The target is a DUF2007 domain-containing protein from a candidate division KSB1 bacterium, and the sequence used may be just one domain of it.

Target: MRQKQVVVGKFDNAFEAEIAKGHLAAAGIDASILKDDGGGMFPSLQQTAGVQLVVAETQEKEARAILQEKSILT

The starting design is an antibody Fv, with VH and VL each numbered sequentially from its first residue.

Starting design: VH: EVQLVESGGGLVQPGGSLRLSCAASGFTLNIYFDHWVRQAPGQGLEWVAYIFPDLGTTSYADSVKGRFTISADTSKNTAYLQMNSLRAEDTAVYYCARFGFDLPRIRAPFTFDYWGQGTLVTVSS VL: DIQMTQSPSSLSASVGDRVTITCRASQSISSLFAWYQQKPGKAPKLLIYSVSNLQSGVPSRFSGSRSGTDFTLTISSLQPEDFATYYCQQLDDDTRRATFGQGTKVEIK

A model of the two together, with the target as the first chain:
Amino acid sequence: MRQKQVVVGKFDNAFEAEIAKGHLAAAGIDASILKDDGGGMFPSLQQTAGVQLVVAETQEKEARAILQEKSILT
Amino acid sequence: EVQLVESGGGLVQPGGSLRLSCAASGFTLNIYFDHWVRQAPGQGLEWVAYIFPDLGTTSYADSVKGRFTISADTSKNTAYLQMNSLRAEDTAVYYCARFGFDLPRIRAPFTFDYWGQGTLVTVSS
Amino acid sequence: DIQMTQSPSSLSASVGDRVTITCRASQSISSLFAWYQQKPGKAPKLLIYSVSNLQSGVPSRFSGSRSGTDFTLTISSLQPEDFATYYCQQLDDDTRRATFGQGTKVEIK
């Protein structure tokens, strides 16, 4: 059914996440952008959590390698 | 040297169509957001649309949605703005602007760091 | 959509004056906020990005700051080349749309 998702990057805004997602897509890795709105917290109060990029756990190692090679992580 | 050069402006009747071009040089268009911003005579700046060619994602201002289409040809390093059903209120200088960031992403400005000189579109009988 | 209200719409000032321009957002926004300078017949020029960072080649007399939804551009000592129209701009991270303030024209007194 749904694969376990893991976070491979955290970004300050959706535009940064979109660029990173584009790099993964070029390598055949399907990534999703998640905005932190907190289950029990209001989005405006949790603005510092940022924007997350997630991939299937089976693709985590390759995704991190690509993002690191492009100097996108950290 | 980073440059953006708009072309394709001119005089057109209401209801007509026009296609603007934004030729980029000194950088690769496909990894930047390409924006159109317009300025009516004597007025302020109004954002129109963007494209991120790498993913093909677009966004439009409500004032042009459904009438304007932004596209890019990365093999020609050029973005386009197809303008249909033109109205008098679309009369403006149209600027092409790069939404810039640098890799590594440590100090990305995420603002319009380079602008073209603009091309005038006049919609009049 | 987020609206950016600039004040004042215009001002008159003398060379050497301290000039302050304010932009108010209609709601809380991110740090995707910039100030531009535009002279007649020219394209806008980026002055300040990410609220307070000077663009390369911009004199240090320009500064930007933020307090809540109020953003301020300050020119510490106005120079002859600073007579222009200034625009604030935000980029909405949720809608992927940009909004400009209506502009502030700085004129010679």
């Amino acid at each position: 059914m749904r694969q376990k998702q893991v976070v491979v990057g955290k970004f300050d805004n959706a535009f940064e996440a979109e660029i990173a997602k584009g790099h993964l897509a070029a390598a055949g890795i399907d990534a999703s952008i998640l905005k932190d709105d907190g289950g029990g917290m209001f989005p405006s109060l949790q603005q510092t959590a940022g924007v997350q990029l997630v991939v299937a756990e089976t693709q985590e190692k390759e995704a991190r390698a690509i993002l690191q090679e492009k100097s996108i992580l950290t | 040297e980073v440059q953006l050069v708009e072309s394709g402006g001119g005089l057109v009747q209401p209801g007509g169509s026009l296609r603007l071009s934004c030729a980029a040089s000194g950088f690769t268009l496909n990894i930047y957001f390409d924006h159109w911003v317009r300025q009516a005579p004597g007025q302020g700046l109004e954002w129109v649309a963007y494209i991120f060619p790498d993913l093909g994602t677009t966004s439009y201002a409500d004032s042009v949605k459904g009438r304007f289409t932004i596209s890019a040809d990365t093999s020609k390093n050029t973005a386009y703005l197809q303008m249909n059903s033109l109205r008098a209120e679309d009369t403006a200088v149209y600027y092409c602007a790069r939404f810039g960031f640098d890799l590594p992403r440590i100090r990305a400005p995420f603002t319009f760091d380079y602008w073209g000189q603009g091309t005038l579109v006049t919609v009049s009988s | 959509d987020i609206q950016m209200t600039q004040s004042p719409s215009s001002l008159s000032a003398s060379v050497g004056d301290r000039v302050t321009i304010t932009c108010r957002a209609s709601q809380s926004i991110s740090s995707l906020f910039a100030w531009y300078q535009q002279k007649p017949g020219k394209a806008p020029k980026l002055l300040i990005y990410s609220v307070s960072n000077l663009q390369s080649g911009v004199p240090s007399r320009f500064s930007g700051s933020r307090s809540g939804t109020d953003f301020t551009l300050t020119i510490s000592s106005l120079q002859p080349e600073d007579f222009a129209t200034y625009y604030c701009q935000q980029l909405d991270d949720d809608t992927r749309r940009a909004t400009f303030g209506q502009g502030t024209k700085v004129e010679i007194k």

This design has no well-defined position on the target. All structures and effects described here are predictions from a structural model, and none has been verified by measurement.

## Step 1: VH 99

The predicted effect of VH Phe99Met on binding, judged against the starting design, is an improvement. The Fv now settles into a defined pose, with Met99 of CDR-H3 against Phe15 on a target helix. A flexible hydrophobic chain may fit beside that ring more easily than a second rigid ring does. This variant becomes the working design.

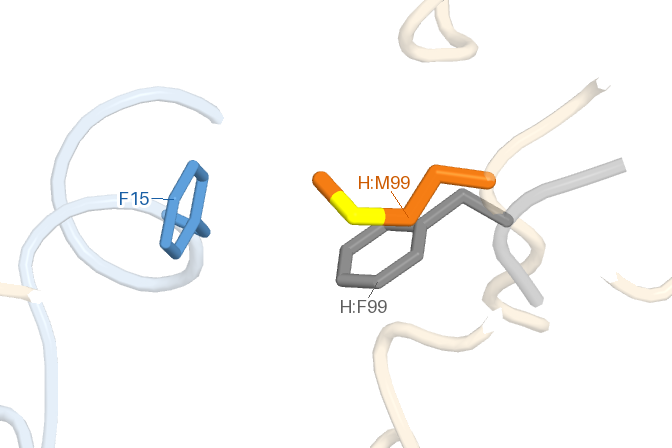
VH Phe99Met beside target Phe15, with the old side chain in gray, the new one in orange and target residues in blue. These views use one predicted model apiece and draw its polar contacts as dashes; the text goes by what most predictions agree on, which may be fewer bonds.

## Step 2: VH 105 and 110

The VH Arg105Leu + Phe110Trp variant loses predicted affinity. In CDR-H3, position 105 makes no lasting contact with either side chain, and Trp110 covers the same target residues as Phe110: Asn13, Phe15, Glu16 and Ile19. The contacts do not explain the loss, and neither edit is kept.

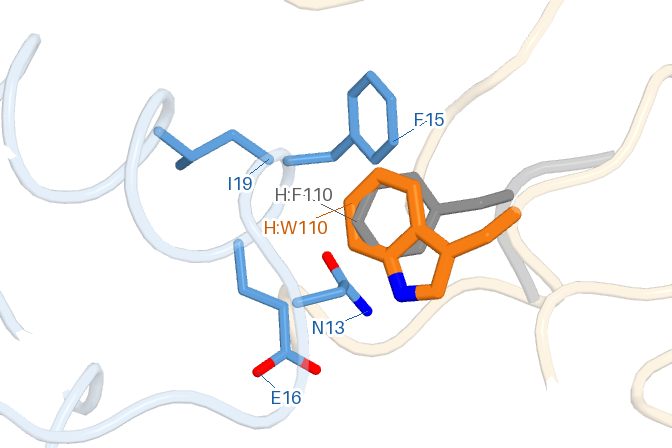
VH Phe110Trp with target Asn13, Phe15, Glu16 and Ile19.

## Step 3: VH 50 and 52, VL 32 and 94

Relative to the working design, VH Tyr50Met + Phe52Arg with VL Leu32Lys + Asp94Asn makes a far poorer predicted binder. No reliable pose remains. Previously, VH Tyr50 and VL Leu32 lay against target Phe15, VH Phe52 covered Glu18 and Ile19, and VL Asp94 paired with Lys35. Placing positive charges at two packing positions while removing a salt bridge is a plausible cause. The set is dropped.

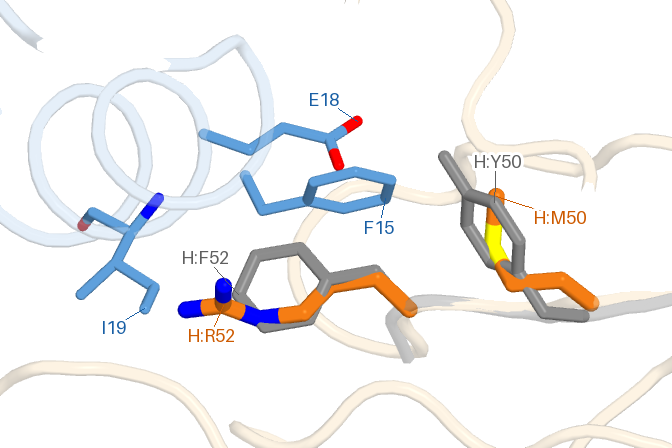
VH Phe52Arg + Tyr50Met, laid onto the earlier design's pose, with target Phe15, Glu18 and Ile19.

## Step 4: VH 33, 50, 54 and 103

The interface of VH Phe33Val + Tyr50Phe + Asp54Ser + Leu103Gln is predicted to be about as good as the working design's. Val33 only grazes target Phe15 and Ile19, where Phe33 packed, while Phe50 stays on Phe15 and Ser54 closes on Gly22. Gln103 brushes Glu69, Lys70 and Ser71 instead of His23. The pose shifts, bringing VH Ile31 onto His23 but breaking the hydrogen bond from VH Thr57 to Glu18. Gains and losses appear to cancel, and the working design stands.

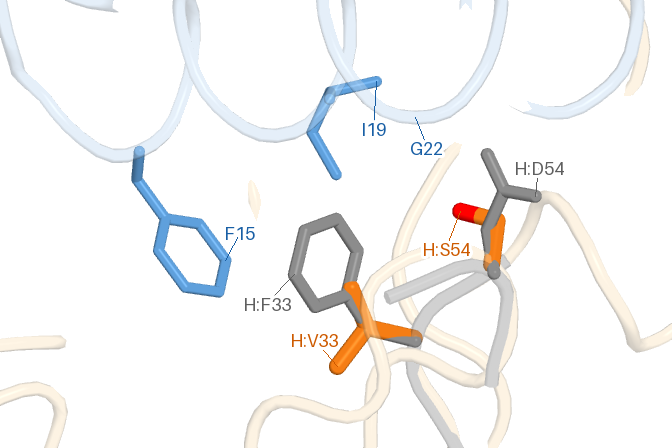
VH Phe33Val + Asp54Ser with target Phe15, Ile19 and Gly22, the old binder laid onto the new pose.

## Step 5: VH 52

For VH Phe52Leu, computed affinity is lower than the working design's. The CDR-H2 ring rested on target Glu18 and Ile19, and with leucine the pose becomes uncertain. Hydrophobicity alone seems insufficient here, and the size and flat face of phenylalanine probably matter. Phe52 stays.

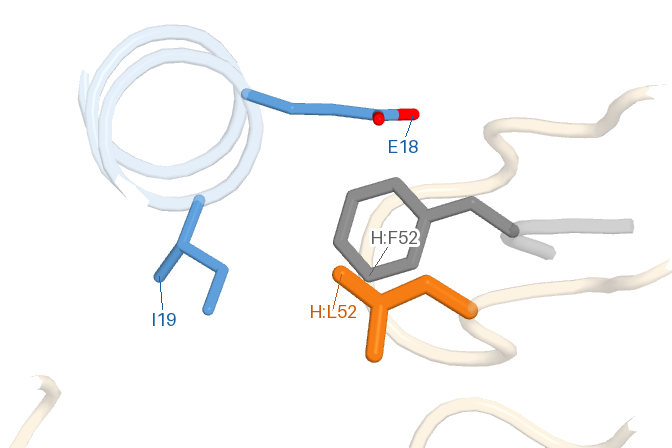
VH Phe52Leu with target Glu18 and Ile19.

## Step 6: VH 33, 52, 99 and 104

Consider VH Phe33Tyr + Phe52Tyr + Met99Gly + Pro104Ile, which tends to worsen predicted binding. In a shifted pose, both tyrosines lose target Glu18, Gly99 gives up Phe15, and Ile104 loses proline's slight touch on Lys70. Tyr52 gains a hydrogen bond to His23 and VH Asp54 a salt bridge to Lys70. These polar gains apparently fail to repay the lost packing, and the edits are discarded.

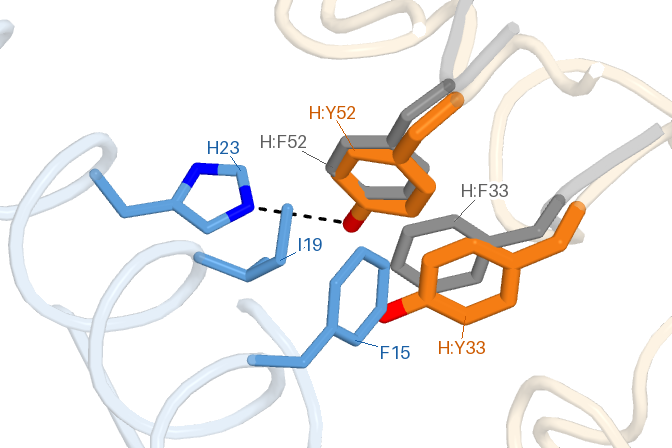
VH Phe33Tyr + Phe52Tyr with target Phe15, Ile19 and His23, the old binder laid onto the new pose.

## Step 7: VH 104

The modelled effect of VH Pro104Val is a reduction in binding. This CDR-H3 position merely trades a faint contact with target Lys70 for one with Ser71, which does not account for the loss. Pro104 is retained.

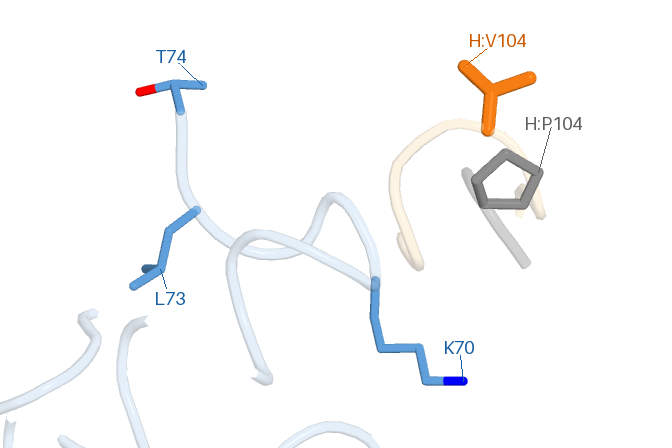
VH Pro104Val with target Lys70, Leu73 and Thr74.

## Step 8: VH 54 and 107

The VH Asp54Asn + Arg107Asn variant roughly keeps its predicted affinity. Asn54 in CDR-H2 sits closer against target Gly22 than the aspartate did, while Asn107 in CDR-H3 loses a marginal contact with Glu16. Both changes at the interface are small, and neither is adopted.

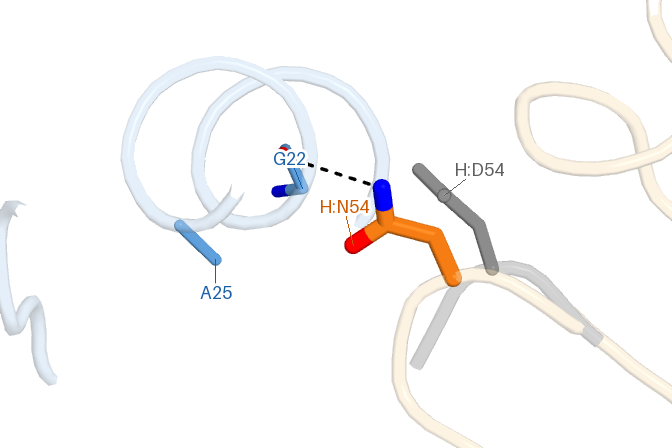
VH Asp54Asn with target Gly22 and Ala25.

## Step 9: VH 50, 52, 101 and 103

Compared with the working design, VH Tyr50Phe + Phe52Trp + Phe101Met + Leu103Ile is expected to be a much poorer binder. It has no dependable pose. The old residues touched target Phe15 (Tyr50), Glu18 and Ile19 (Phe52), Ile19 (Phe101) and, faintly, His23 (Leu103). Since Phe50 was tolerated in step 4, suspicion falls more on altering both rings over Ile19, though no edit is isolated. None is kept.

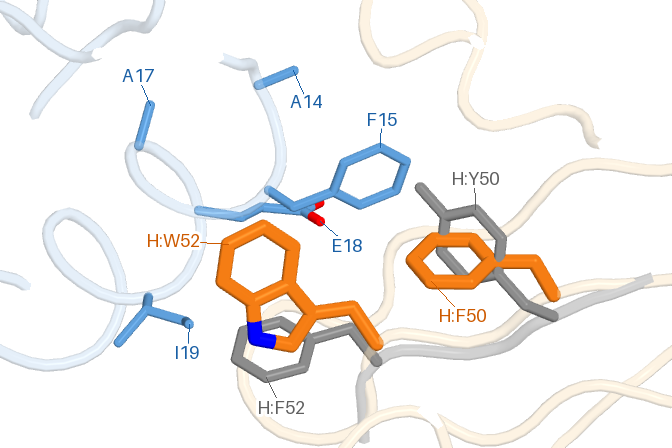
VH Phe52Trp + Tyr50Phe, laid onto the earlier design's pose, with target Ala14, Phe15, Ala17, Glu18 and Ile19.

## Step 10: VH 54 and 101

With VH Asp54Val + Phe101Tyr, the predicted interface is far better than the working design's. Where Asp54 only skimmed target Gly22, Val54 packs on Gly22 and Ala26. These small residues, a helical turn apart, leave a shallow nonpolar surface that should suit valine better than a carboxylate. Tyr101 stays on Ile19. VH Phe52 also reaches Gly22 and VH Ile106 meets Ile19 and Ile72, although VL Leu32 leaves Asn13 and Phe15. Both edits enter the working design and share the credit.

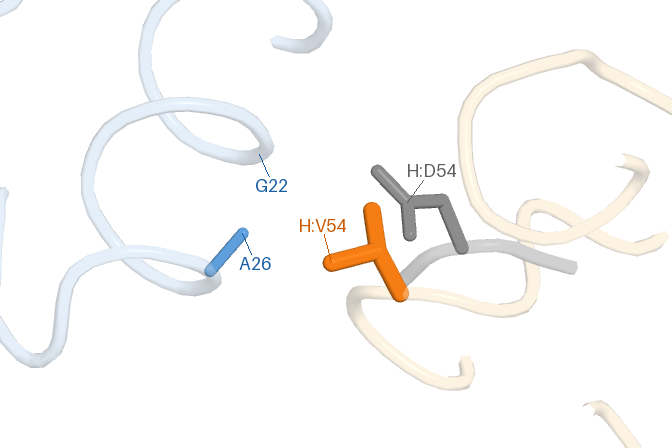
VH Asp54Val with target Gly22 and Ala26.

## Step 11: VH 31, 55, 101 and 105

For VH Ile31Val + Leu55Pro + Tyr101Val + Arg105Asn, predicted affinity is far lower. Leu55 spanned target Glu18, Lys21 and Gly22, but Pro55 reaches only Ala25. Its neighbors Phe52 and Val54 also come off Gly22, suggesting that proline distorts CDR-H2. Val101 still contacts Ile19, while Val31 and Asn105 lose light touches on His23 and Ser71, respectively. The working design is unchanged.

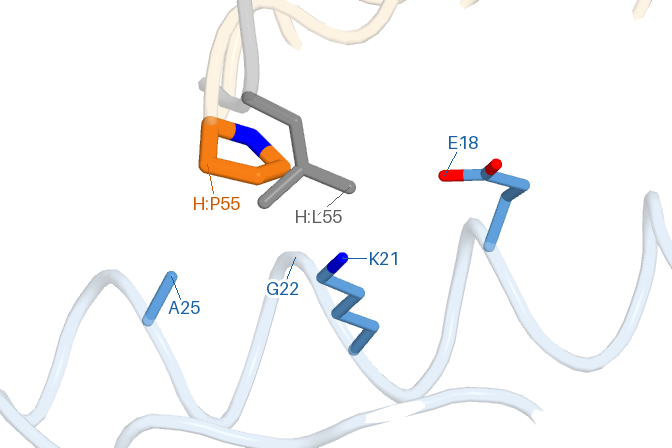
VH Leu55Pro with target Glu18, Lys21, Gly22 and Ala25.

## Step 12: VH 108 and 110, VL 31 and 96

Take VH Ala108Ser + Phe110Leu with VL Ser31Asn + Arg96Lys, which tends to improve modelled binding. The edited residues explain little. Ser108 just reaches target Glu16, Leu110 sits more loosely than Phe110, and Asn31 makes no steady contact. Lys96 stays on Phe15 but lacks arginine's salt bridge to Glu18. The gain may be indirect, since VL Leu32 returns to Asn13 and VL Asp93 gains a hydrogen bond to the Phe15 backbone. All four edits carry forward.

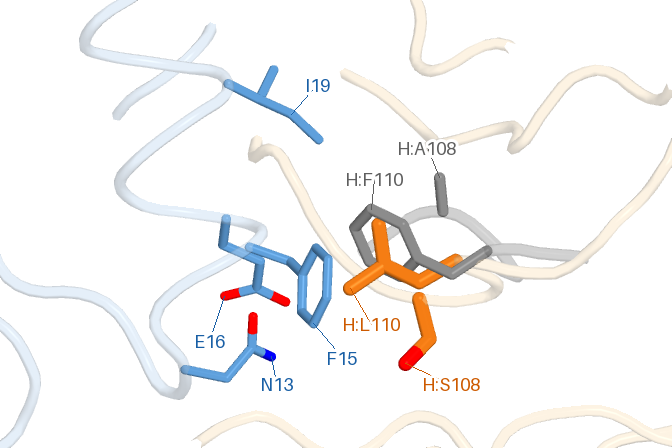
VH Phe110Leu + Ala108Ser with target Asn13, Phe15, Glu16 and Ile19.

## Step 13: VH 55, VL 91 to 93

The computed effect of VH Leu55Pro with VL Leu91Pro + Asp92Asn + Asp93His is a large reduction in binding. The pose is no longer defined. In CDR-L3, Leu91 packed on target Phe15 and Asp92 brushed it. Asp93 bonded to the backbone of Ala14 and Phe15 and paired with Lys35, a role well suited to a carboxylate near the start of a helix. Histidine is unlikely to reproduce that, and the two prolines may also bend their loops. The set is rejected.

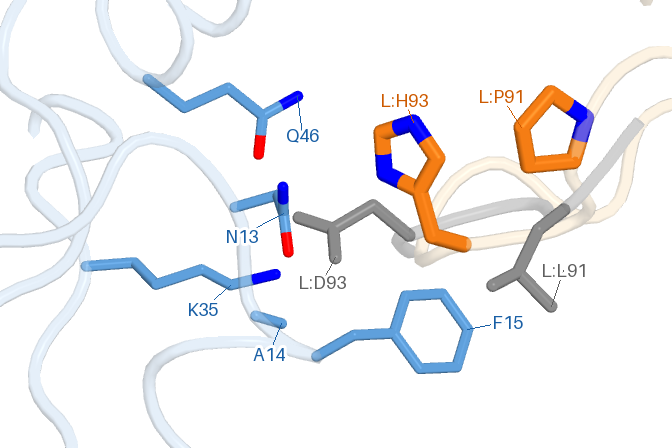
VL Asp93His + Leu91Pro with target Asn13, Ala14, Phe15, Lys35 and Gln46.

## Step 14: VH 104 and 107

The VH Pro104Phe + Arg107Lys variant holds about the same predicted affinity. Phe104 still rests on target Ser71, and Lys107 preserves the salt bridge to Asp12, so either positive side chain seems to serve. Backbone hydrogen bonds to Ser71 and Ile72 disappear, as does VH Ile106's packing on Glu16 and Ile19, at little apparent cost. The edits are not taken up.

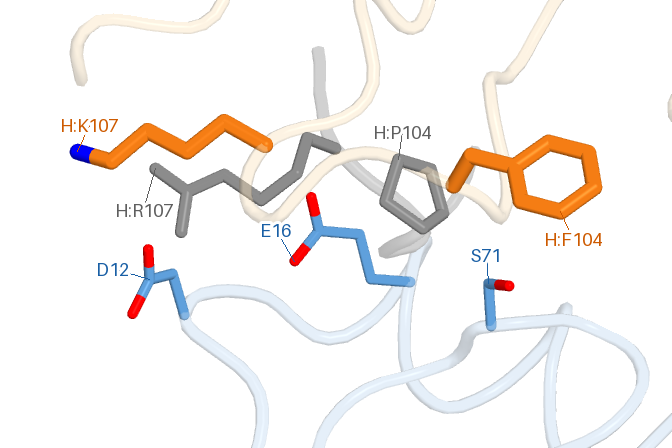
VH Pro104Phe + Arg107Lys with target Asp12, Glu16 and Ser71.

## Step 15: VH 33 and 50

Against the working design, VH Phe33Asn + Tyr50Phe yields a poorer predicted binder. Phe33 in CDR-H1 covered target Phe15, Glu18 and Ile19, whereas Asn33 hardly reaches Phe15. Phe50 keeps its contact, so a small polar residue over this hydrophobic patch is the likelier problem. VL Lys96 gains a salt bridge to Glu18, but CDR-H3 loses backbone bonds to Ser71 and Ile72. Both original residues stay.

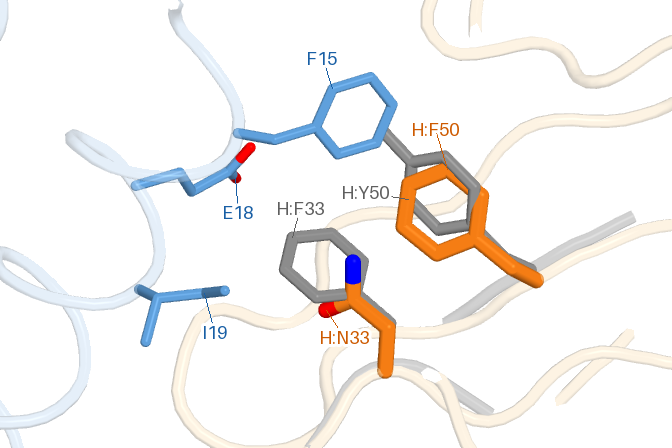
VH Phe33Asn + Tyr50Phe with target Phe15, Glu18 and Ile19.

## Step 16: VL 91

The modelled interface of VL Leu91Met is about equal to the working design's. Both side chains pack on target Phe15, which suggests some freedom among nonpolar residues here. VH Arg107 gains a salt bridge to Glu16 while VH Pro104 loses its backbone bond to Ile72. Leu91 remains.

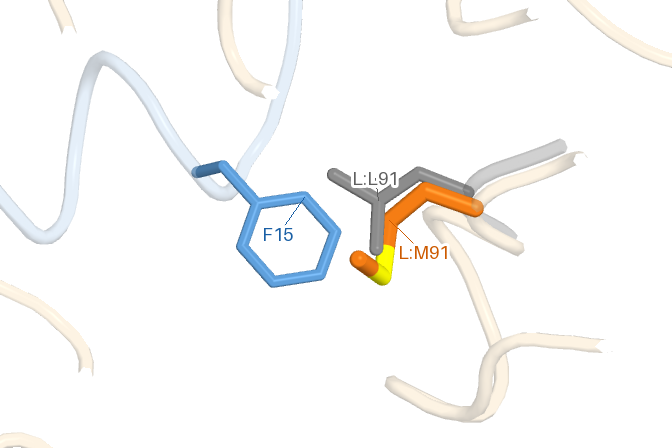
VL Leu91Met with target Phe15.

## Step 17: VH 54

For VH Val54Asn, expected affinity is far lower. Asn54 keeps contact with target Gly22 and hydrogen bonds to its backbone, but abandons Ala26. VH Phe52 also leaves Gly22, and VH Tyr101 loses a hydrogen bond to His23. This single edit shows that valine matters in the working design, probably through nonpolar packing that a new hydrogen bond cannot replace. Val54 is kept.

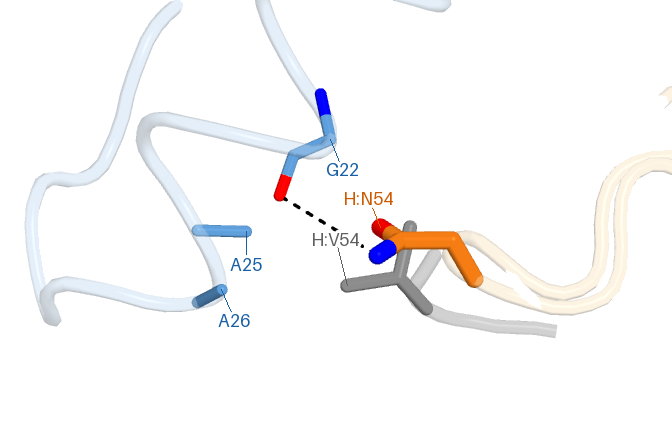
VH Val54Asn with target Gly22, Ala25 and Ala26.

## Step 18: VH 50, 57 and 104, VL 91

Consider VH Tyr50Met + Thr57His + Pro104Asn with VL Leu91Val, which tends to leave predicted binding alone. Met50 loses target Phe15, but Val91 stays on it and His57 preserves the hydrogen bond to Glu18. Asn104 makes its backbone bond to Ser71 instead of Ile72, and VH Leu103 takes over packing on Glu16 and Ile19 from VH Ile106. CDR-H3 seems able to rearrange without much penalty. The working design stands.

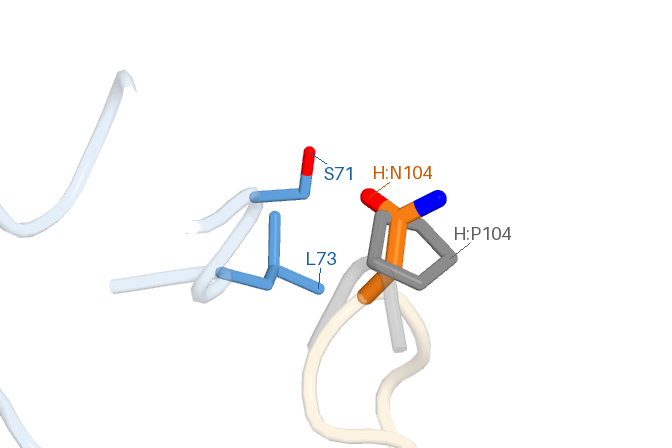
VH Pro104Asn with target Ser71 and Leu73.

## The resulting design

The best design is that of step 12, carrying VH Asp54Val + Phe99Met + Phe101Tyr + Ala108Ser + Phe110Leu and VL Ser31Asn + Arg96Lys. It has a confidently modelled interface and is predicted to bind far better than the starting design.

Final design: VH: EVQLVESGGGLVQPGGSLRLSCAASGFTLNIYFDHWVRQAPGQGLEWVAYIFPVLGTTSYADSVKGRFTISADTSKNTAYLQMNSLRAEDTAVYYCARMGYDLPRIRSPLTFDYWGQGTLVTVSS VL: DIQMTQSPSSLSASVGDRVTITCRASQSISNLFAWYQQKPGKAPKLLIYSVSNLQSGVPSRFSGSRSGTDFTLTISSLQPEDFATYYCQQLDDDTKRATFGQGTKVEIK

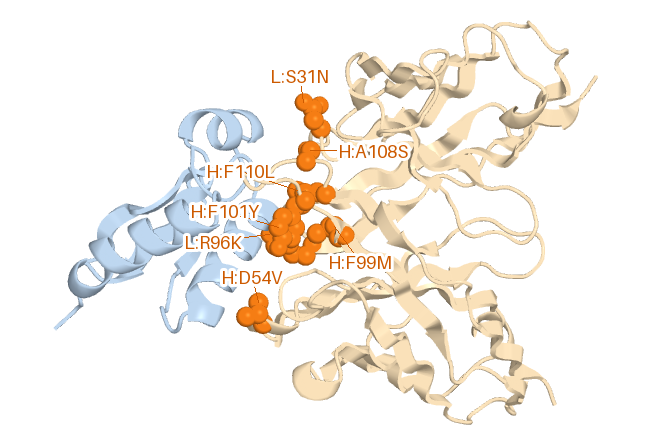
The whole final complex, with the target in pale blue, the binder in pale orange and side chains that differ from the start as orange spheres.

## What the target wants

The predictions favor nonpolar cover along the target helix from Phe15 to Ala26. Phe15 is enclosed by VH Phe33, Tyr50 and Met99 and VL Leu91 and Lys96. Ile19 takes the rings of VH Phe33, Phe52 and Tyr101, along with Ile106. Farther along, the models prefer valine at VH 54 over Gly22 and Ala26, with VH Leu55 beside it.

Polar partners surround this patch. The favored design places carboxylates at VL 93 and 94 near target Lys35, with Asp93 also meeting the helix backbone. It has a positive residue at VH 107 for Asp12, and hydrogen bonds from VH 57 to Glu18 and VH 101 to His23. VH 50, VL 91 and the CDR-H3 contacts with Ser71 and Ile72 appear more adaptable.

The clearest predicted penalties come from asparagine in place of VH Val54, leucine at VH 52 and, in an earlier design, valine at VH 104. Combined edits also argue, less directly, against proline at VH 55, asparagine at VH 33, new charges at packing positions and removal of the CDR-L3 carboxylates.